Researcher: The target is a DUF3108 domain-containing protein from Nitrincola: MFKLTLVTLFTAGLLGTSSLQANQSESKTPDQVMHLYGDTLVFDVLRSGRTIGTHRLDFSEEQGMLRVDVEMDLNIRFMALFSYQYRYLASEWWSNGQLQRLDVRIDDDGDLTELSAQREGDYIHLVQGSQSRQIPAELLTTNHWNVALLSQSAVLNTLTGEISQLAVEFLGDATAPAGGKEVPVRQYRLGGELEDTDTWYDDQGRWLGMEFSARDDSRIRLINRTIGGQGE

The starting nanobody, numbered sequentially along its chain, is: QLQLVESGGGLVQPGGSLRLSCEASGFPVSRMYDYWYRQAPGKQRELVATIDKGGSTNYADSVKGRFTISRDNAKNTVYLQMNSLRPEDTAIYYCVTVEATLFLLLEYWGKGTPVTVSS

Modelled complex:
């Protein structure tokens, strides 16, 4: 009786696990991502508790690929008279869960930087300024919309163009503000070269926010505006 | 090393003029936010004039029309032209520069240059 029960549990567990992993390992199609998020995902961005702007993702389908357009638009006022302005624009194209193309433009208070990447077979060709290099084709980006980020050991940092080593720690169950309500989340710390970055996902794998400390010890926090409310 | 050195202060009669200079080293003033503050004895410090990275200026109401802030990028220097000086302009004047990024908002202060307006 004991041996028979153990064999039955192992067999059923393996089959069930395989079916679940097959569903999770399916590349997220444009339709699946847009079912998860709708067309638009929006966060308020706070610096030390004060709203400084927005972080917006727009999801679409382009030629069978998932297209993700990302805009972070920040304005930090200081001394009542000055404005520091930061604008990050990225477009990501995904096929079968793999990055096909990336375009990034950053306007850091008038300092312009760009980077681009395009898949070339088993590698991605990355261009940044006058430099180019090949990087692994399977990398995800630091745009957190894809919960598969939590299973990665390395990611492409879209701010720097560097491959960042990633160590993910589960911090526990918590709540986070989303759509004007407190929503159940699972909280994770992205360690390694992404020090002090915490990120949250709900039980459907939707990205609900993140928080990190800036170099001056101020806290940057993204609060989900759209998920957890009426805006399905 | 980032440094700000003020000069051009001193004693002047009412109605007179002074030009304060603030020479920066270790960074370009053209990429920063620059201000002049002043502090009279026993009073709180007062923002006098500002110049942003694009060259837009602002002034305290108490100095508007009399003071002019400017920048010379080639000399890496910020100026405060002070005209029609009054006894109430007597203070220590500080040059201040702000380094601002998404990840850093830090103020750097000069040591100050005293201005005395008296007969």
């Amino acid at each position: 009786m004991f041996k028979l029960t153990l064999v039955t549990l192992f067999t059923a567990g393996l089959l069930g696990t395989s079916s679940l992993q097959a569903n999770q390992s399916e590349s997220k199609t444009p339709d699946q991502v847009m079912h998860l998020y709708g067309d638009t995902l929006v966060f308020d961005v706070l610096r030390s508790g004060r709203t400084i702007g927005t972080h917006r993702l727009d999801f679409s389908e382009e030629q069978g690929m998932l297209r993700v357009d990302v805009e972070m638009d920040l304005n930090i006022r200081f001394m009542a008279l000055f404005s520091y302005q930061y604008r990050y624009l990225a477009s990501e194209w995904w096929s079968n869960g793999q990055l096909q193309r990336l375009d990034v433009r950053i306007d850091d208070d008038g300092d312009l930087t760009e980077l681009s990447a395009q898949r070339e077979g088993d590698y991605i060709h990355l261009v940044q300024g006058s430099q180019s290099r090949q990087i692994p084709a399977e990398l995800l980006t630091t745009n957190h919309w894809n919960v598969a980020l939590l299973s990665q050991s390395a990611v492409l940092n879209t701010l720097t163009g560097e491959i960042s080593q990633l160590a993910v720690e589960f911090l526990g169950d918590a709540t986070a503000p989303a759509g004007g309500k407190e929503v159940p989340v699972r909280q994770y710390r992205l360690g390694g070269e992404l020090e002090d970055t915490d990120t949250w996902y709900d039980d459907q794998g939707r990205w609900l926010g993140m928080e990190f400390s800036a170099r001056d010890d101020s806290r940057i926090r993204l609060i989900n505006r759209t998920i957890g409310g009426q805006g399905e | 090393q980032l440094q700000l050195v003020e000069s051009g202060g001193g004693l002047v009669q009412p109605g007179g003029s002074l030009r304060l200079s603030c020479e920066a080293s270790g960074f370009p003033v053209s990429r920063m936010y620059d201000y002049w503050y002043r502090q009279a004895p026993g009073k709180q410090r007062e923002l006098v004039a500002t110049i942003d990275k694009g060259g837009s200026t602002n002034y305290a109401d108490s100095v508007k029309g009399r003071f002019t802030i400017s920048r010379d990028n080639a000399k890496n220097t910020v100026y405060l032209q002070m005209n029609s000086l009054r006894p109430e302009d007597t203070a220590i004047y500080y040059c201040v520069t702000v380094e601002a990024t998404l990840f850093l908002l830090l103020e750097y202060w000069g040591k100050g240059t005293p201005v005395t307006v008296s007969s």

Modeller: Every structure and every effect on binding here is computed, reflecting how a prediction model rates the interface, and none is measured.

Researcher: What does Tyr33Leu+Leu102Val do to the nanobody?

Modeller: Predicted binding is much weaker. In the starting design, Tyr33 in CDR1 rests against target Phe78 and Phe82 and hydrogen-bonds to Asp109 and the Ser83 backbone. Leu102 in CDR3 meets target Leu74, Tyr84 and Tyr86. The variant cannot be placed reliably on the target, so its contacts are unknown, and either substitution could be responsible.

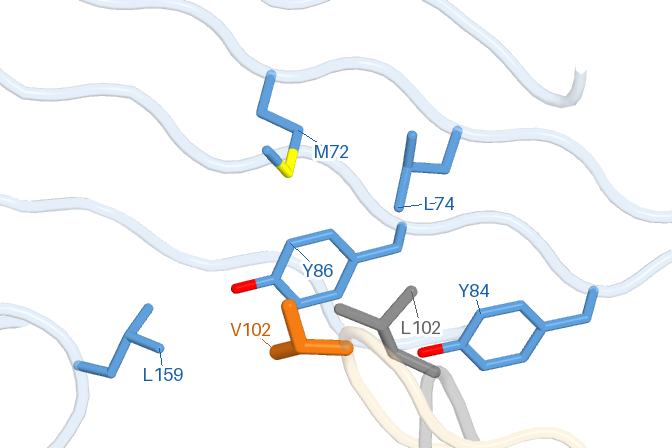
Leu102Val is shown near target Leu74, Tyr84 and Tyr86, with the old side chain gray, the new one orange and target residues blue. Here and below, any dashes link polar atoms that lie close in one sampled model; only those that persist from model to model count as bonds in the text.

Researcher: And Tyr33Met alone?

Modeller: It is predicted to be strongly deleterious, again with no dependable binding pose. Methionine is hydrophobic but has neither ring nor hydroxyl, which suggests that this site favors tyrosine's combination of aromatic packing and hydrogen bonding. The starting design remains the parent sequence.

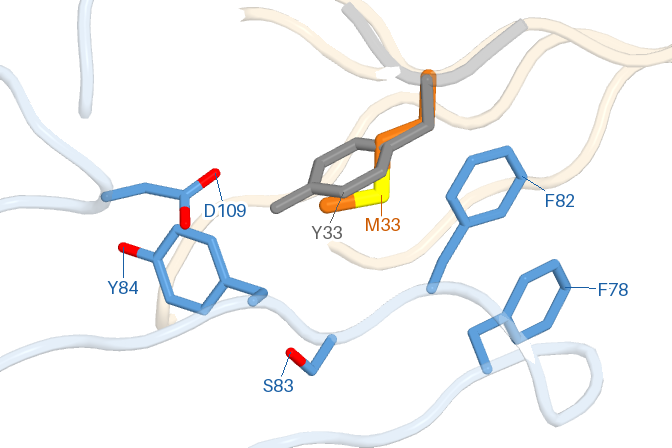
Tyr33Met is shown with target Phe78, Phe82, Ser83 and Asp109.

Researcher: How does Arg31Ala+Leu105Ile fare?

Modeller: It outperforms the start in silico and becomes the parent sequence. In CDR1, Arg31 gives up a salt bridge to target Asp111, and alanine makes no consistent contact. In CDR3, Ile105 keeps leucine's contact with target Phe78 and its backbone hydrogen bond to Asp216, while also reaching Arg47 and Ile76. Binder Val98 picks up target Met79 too. Broader packing may outweigh the lost charge pair, but neither substitution is tested alone.

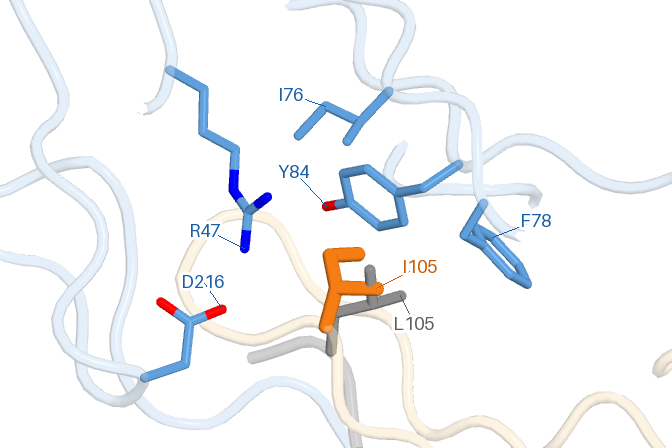
Leu105Ile is shown among target Arg47, Ile76, Phe78 and Asp216.

Researcher: What about adding Tyr33Phe+Leu102Val?

Modeller: That design is far inferior by the score and is set aside. Phe33 still lies against target Phe78 and Phe82 but lacks the hydroxyl that bonds to Asp109. The shorter Val102 retains its backbone hydrogen bond to target Tyr84 and its contact with Tyr86, yet loses packing against Tyr84 and Leu6. Either loss may matter, and new contacts from binder Glu99 and Phe103 apparently do not compensate.

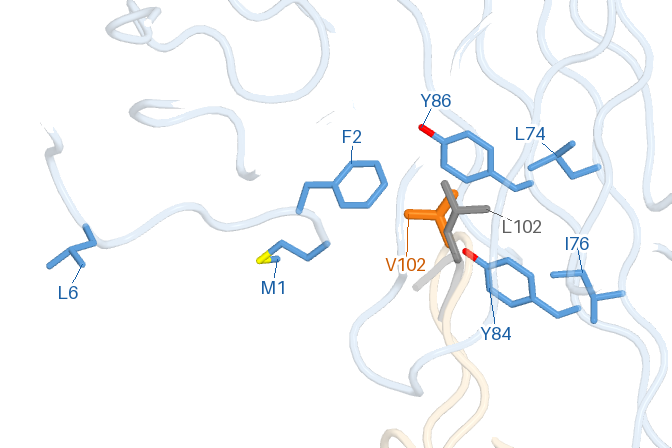
Leu102Val is shown with target Leu6, Leu74, Tyr84 and Tyr86.

Researcher: What happens with Ile51Tyr+Thr101Leu?

Modeller: It is predicted to bind much more weakly than the parent sequence. Ile51 in CDR2 only grazes target Phe82, and Thr101 in CDR3 just brushes target Phe2 and Tyr84. The variant has no trustworthy pose, and such marginal contacts do not explain the drop. The larger side chains might disturb the nanobody's own loops, though that is conjecture.

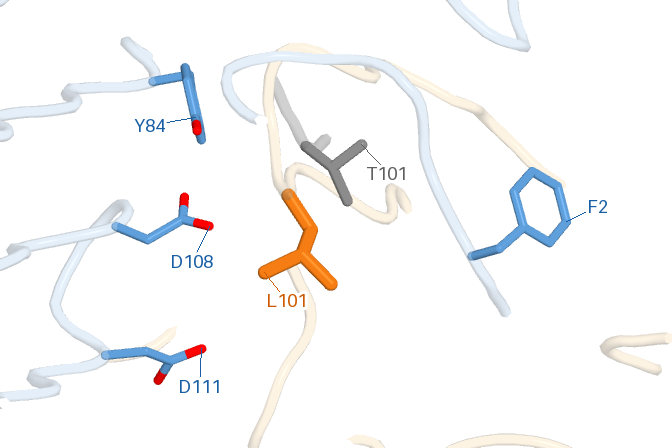
Thr101Leu is shown near target Phe2, Tyr84, Asp108 and Asp111.

Researcher: And Leu104Ser?

Modeller: This substitution is predicted to be beneficial, and it joins Ala31 and Ile105 in the parent sequence. Leu104 in CDR3 holds a nonpolar side chain against the charged target Asp216. Serine stays in contact and adds hydrogen bonds to the backbone of target Arg215 and Asp216, so a small polar residue seems to suit this loop better.

Elsewhere, binder Tyr35 gains a hydrogen bond to the target Met79 backbone, and binder Lys53 and Glu99 form salt bridges with target Asp111 and Arg215, respectively. Some contacts go, including binder Phe103's backbone bond to target Arg215.

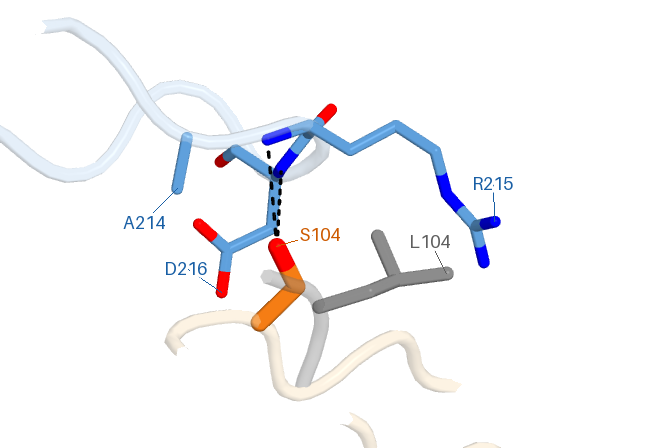
Leu104Ser is shown beside target Ala214, Arg215 and Asp216.

Researcher: How does Ala100Pro+Ile105Leu compare with that?

Modeller: It underperforms in silico. Ala100 in CDR3 touches both target Phe78 and Tyr84, whereas proline keeps only Tyr84. Leu105 preserves isoleucine's contacts and adds target Arg47, which Ile105 does not reach in the current parent sequence. Binder Tyr35 loses its bond to target Met79 and its packing against Phe82. Proline's rigid backbone may shift the loop, but its effect cannot be separated from leucine's.

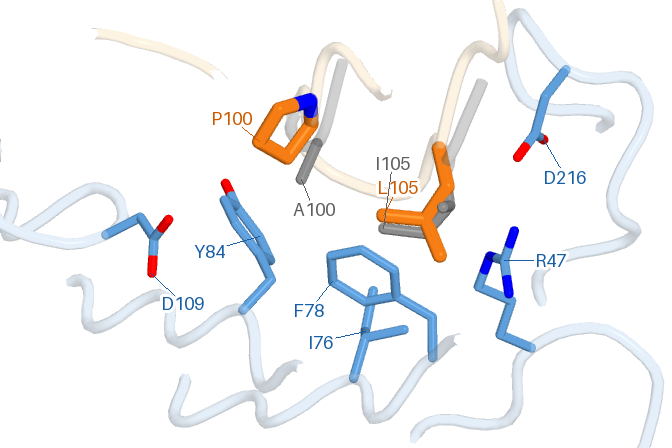
Ala100Pro+Ile105Leu is shown with target Arg47, Ile76, Phe78, Tyr84 and Asp216.

Researcher: What does Asp52Arg+Leu102Ile give?

Modeller: Weaker predicted binding, although the local contacts survive. Arg52 in CDR2 meets target Phe82 as aspartate does, and Ile102 keeps target Tyr84 and Tyr86 while adding Leu74. The losses lie elsewhere: binder Lys53 and Tyr35 no longer bond to the backbones of target Asp109 and Met79. A positive charge beside Lys53 could unsettle CDR2, though isoleucine's different branching could also contribute.

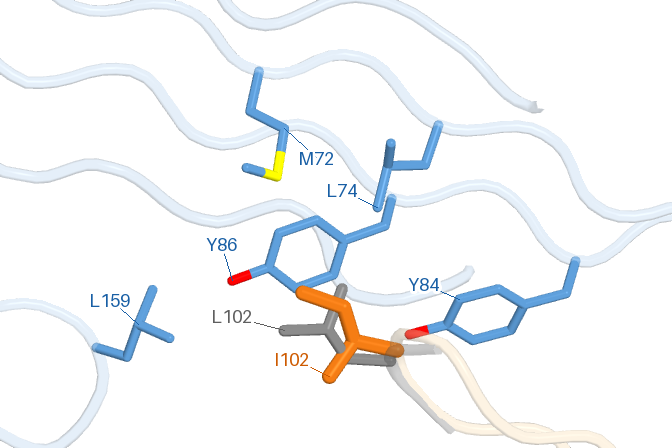
Leu102Ile is shown among target Met72, Leu74, Tyr84 and Tyr86.

Researcher: What is the effect of Ile105Arg?

Modeller: It is predicted to be highly deleterious. Arginine still touches target Ile76 and Phe78 and keeps the backbone hydrogen bond to Asp216. However, it brings a charge to a hydrophobic patch near target Arg47, which is probably costly. Binder Tyr35's bond to target Met79 also disappears, as does binder Lys53's salt bridge to target Asp111. Keeping the same neighbors does not mean suiting their chemistry.

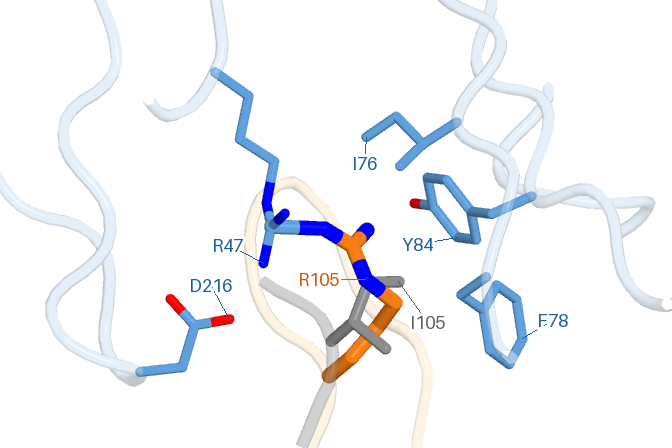
Ile105Arg is shown with target Arg47, Ile76, Phe78 and Asp216.

Researcher: And Tyr33Leu by itself?

Modeller: The design is inferior to the parent sequence by the score. Leucine maintains contact with target Phe78 and Phe82 but cannot replace the hydrogen bond to Asp109. Binder Tyr35, Asp52 and Lys53 lose interactions as well, suggesting that tyrosine helps seat the surrounding CDR1 and CDR2 residues.

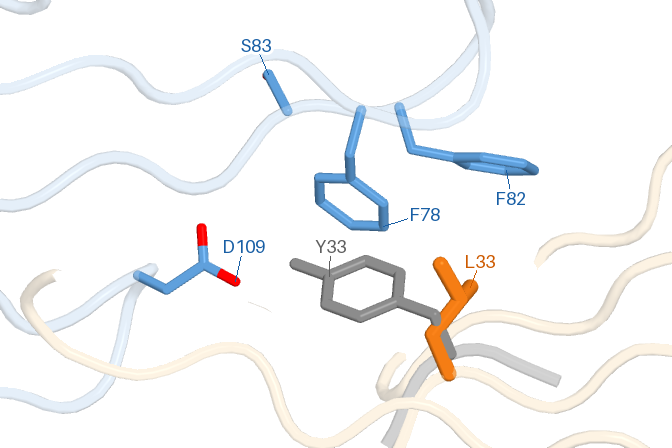
Tyr33Leu is shown beside target Phe78, Phe82, Ser83 and Asp109.

Researcher: What about Asn58Tyr?

Modeller: It is predicted to be neutral and is not carried forward. Either residue at this CDR2 position leans on target Leu81, so the ring finds no new partner. Binder Tyr33 gains packing against target Asp109, while binder Tyr35 loses its bond to target Met79. The position appears to accept extra bulk without profiting from it.

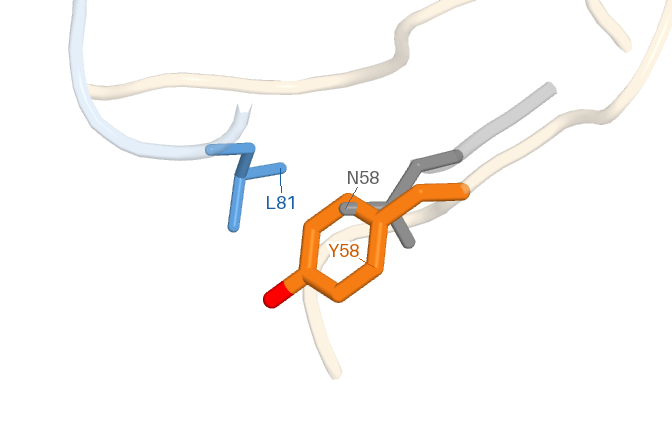
Asn58Tyr is shown next to target Leu81.

Researcher: How does Thr50Ile+Asn58Val do?

Modeller: It is predicted to bind more weakly. Ile50 in CDR2 retains threonine's contact with target Phe82, but Val58 no longer holds Leu81. Target Met79 also loses its hydrogen bond from binder Tyr35 and its packing with binder Val96. Making these positions more hydrophobic adds no contact, though it is unclear which substitution causes the decline.

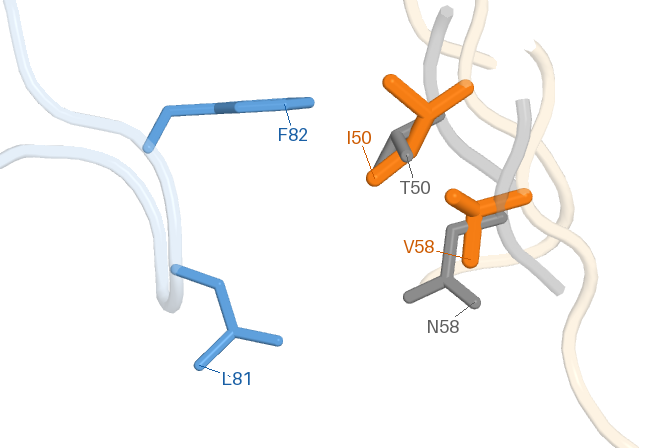
Thr50Ile+Asn58Val is shown with target Leu81 and Phe82.

Researcher: And Tyr33Phe+Ile105Leu?

Modeller: That pair underperforms the parent sequence in silico. Phe33 preserves the aromatic packing but drops the bond to target Asp109, while Leu105 again keeps isoleucine's contacts and reaches target Arg47. Binder Tyr35 and framework Tyr37 lose interactions with target Met79. The missing hydroxyl is a plausible cause, consistent with the other Tyr33 variants, but it is not isolated here.

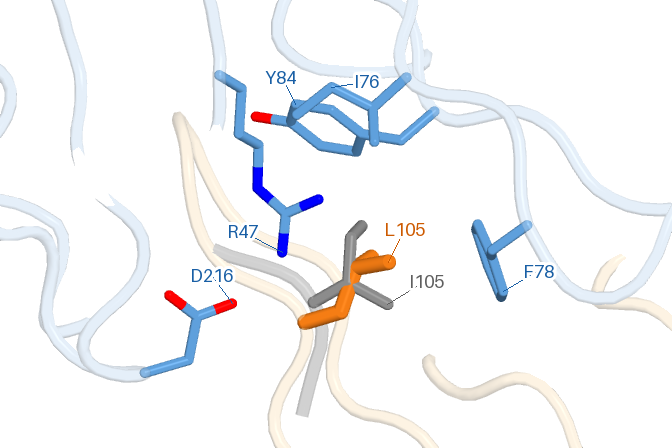
Ile105Leu is shown among target Arg47, Ile76, Phe78 and Asp216.

Researcher: What happens with Tyr33Phe+Glu99Lys?

Modeller: Predicted binding is weaker, so the parent sequence stands. Phe33 again keeps target Phe78 and Phe82 without bonding to Asp109. In CDR3, reversing Glu99's charge removes its salt bridge to target Arg215, and lysine finds no stable partner. Each substitution removes a polar interaction, so both may contribute.

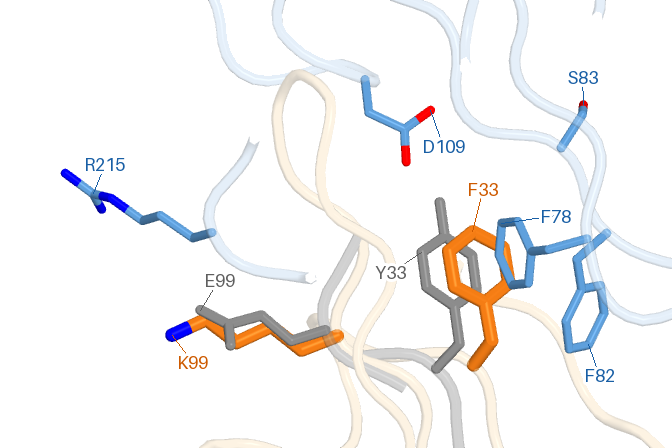
Tyr33Phe+Glu99Lys is shown with target Phe78, Phe82, Asp109 and Arg215.

Researcher: What about Ala31Arg+Glu107Ile?

Modeller: This design is predicted to bind more tightly, and both substitutions are kept. Where Ala31 has no lasting contact, the restored arginine only skims target Asp111, without the original salt bridge. In CDR3, Ile107 sits against target Met79 just as glutamate does. A nonpolar side chain plausibly suits methionine better, but the contacts change too little to explain the gain or assign it to either substitution.

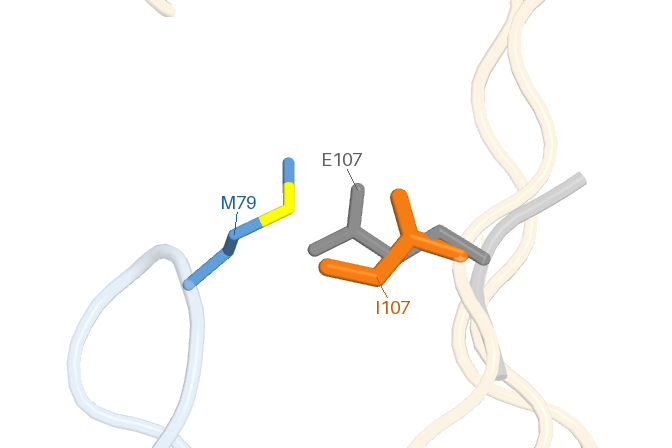
Glu107Ile is shown beside target Met79.

Researcher: Which design ranks highest overall?

Modeller: The one carrying Leu104Ser+Leu105Ile+Glu107Ile, with Arg31 as in the start. It is far superior to the starting design by the score, and its interface is predicted with confidence: QLQLVESGGGLVQPGGSLRLSCEASGFPVSRMYDYWYRQAPGKQRELVATIDKGGSTNYADSVKGRFTISRDNAKNTVYLQMNSLRPEDTAIYYCVTVEATLFSILIYWGKGTPVTVSS

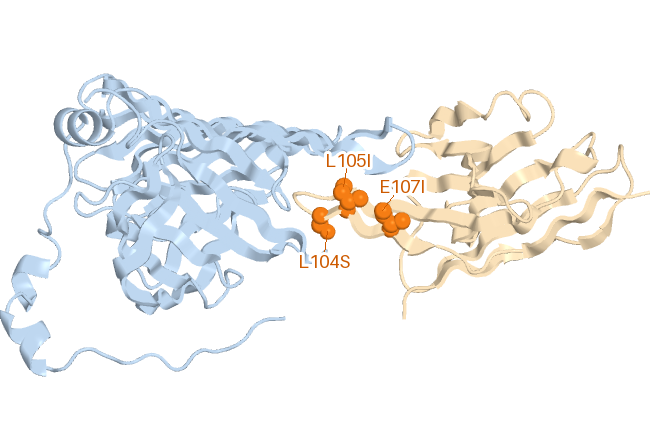
The whole final complex is shown with the target pale blue, the binder pale orange and the side chains that differ from the start as orange spheres.

Researcher: What does this target want from a binder?

Modeller: The predictions favor hydrophobic cover for its strand residues and polar partners for its loops. On the binder, position 33 favors tyrosine, whose ring meets target Phe78 and Phe82 while its hydroxyl reaches Asp109. Binder Tyr35, Tyr37, Val96 and Ile107 surround target Met79, and binder Lys53 supplies a positive charge for target Asp109 and Asp111.

In CDR3, the favored pattern is a small Ala100 against target Phe78 and Tyr84, Leu102 against target Tyr86, a small polar Ser104 at target Asp216, and a nonpolar Ile105 over target Ile76 and Phe78. Binder Phe103 fits among target Met72, Leu74, Phe212 and Ile220, although, like several of these contact residues, it is never varied.

The predictions argue most directly against replacing Tyr33 or putting arginine at 105. On the less certain evidence of paired substitutions, they also discourage proline at 100, valine or isoleucine at 102, positive charges at 52 and 99, added bulk at 51 and 101, and Ile50 with Val58.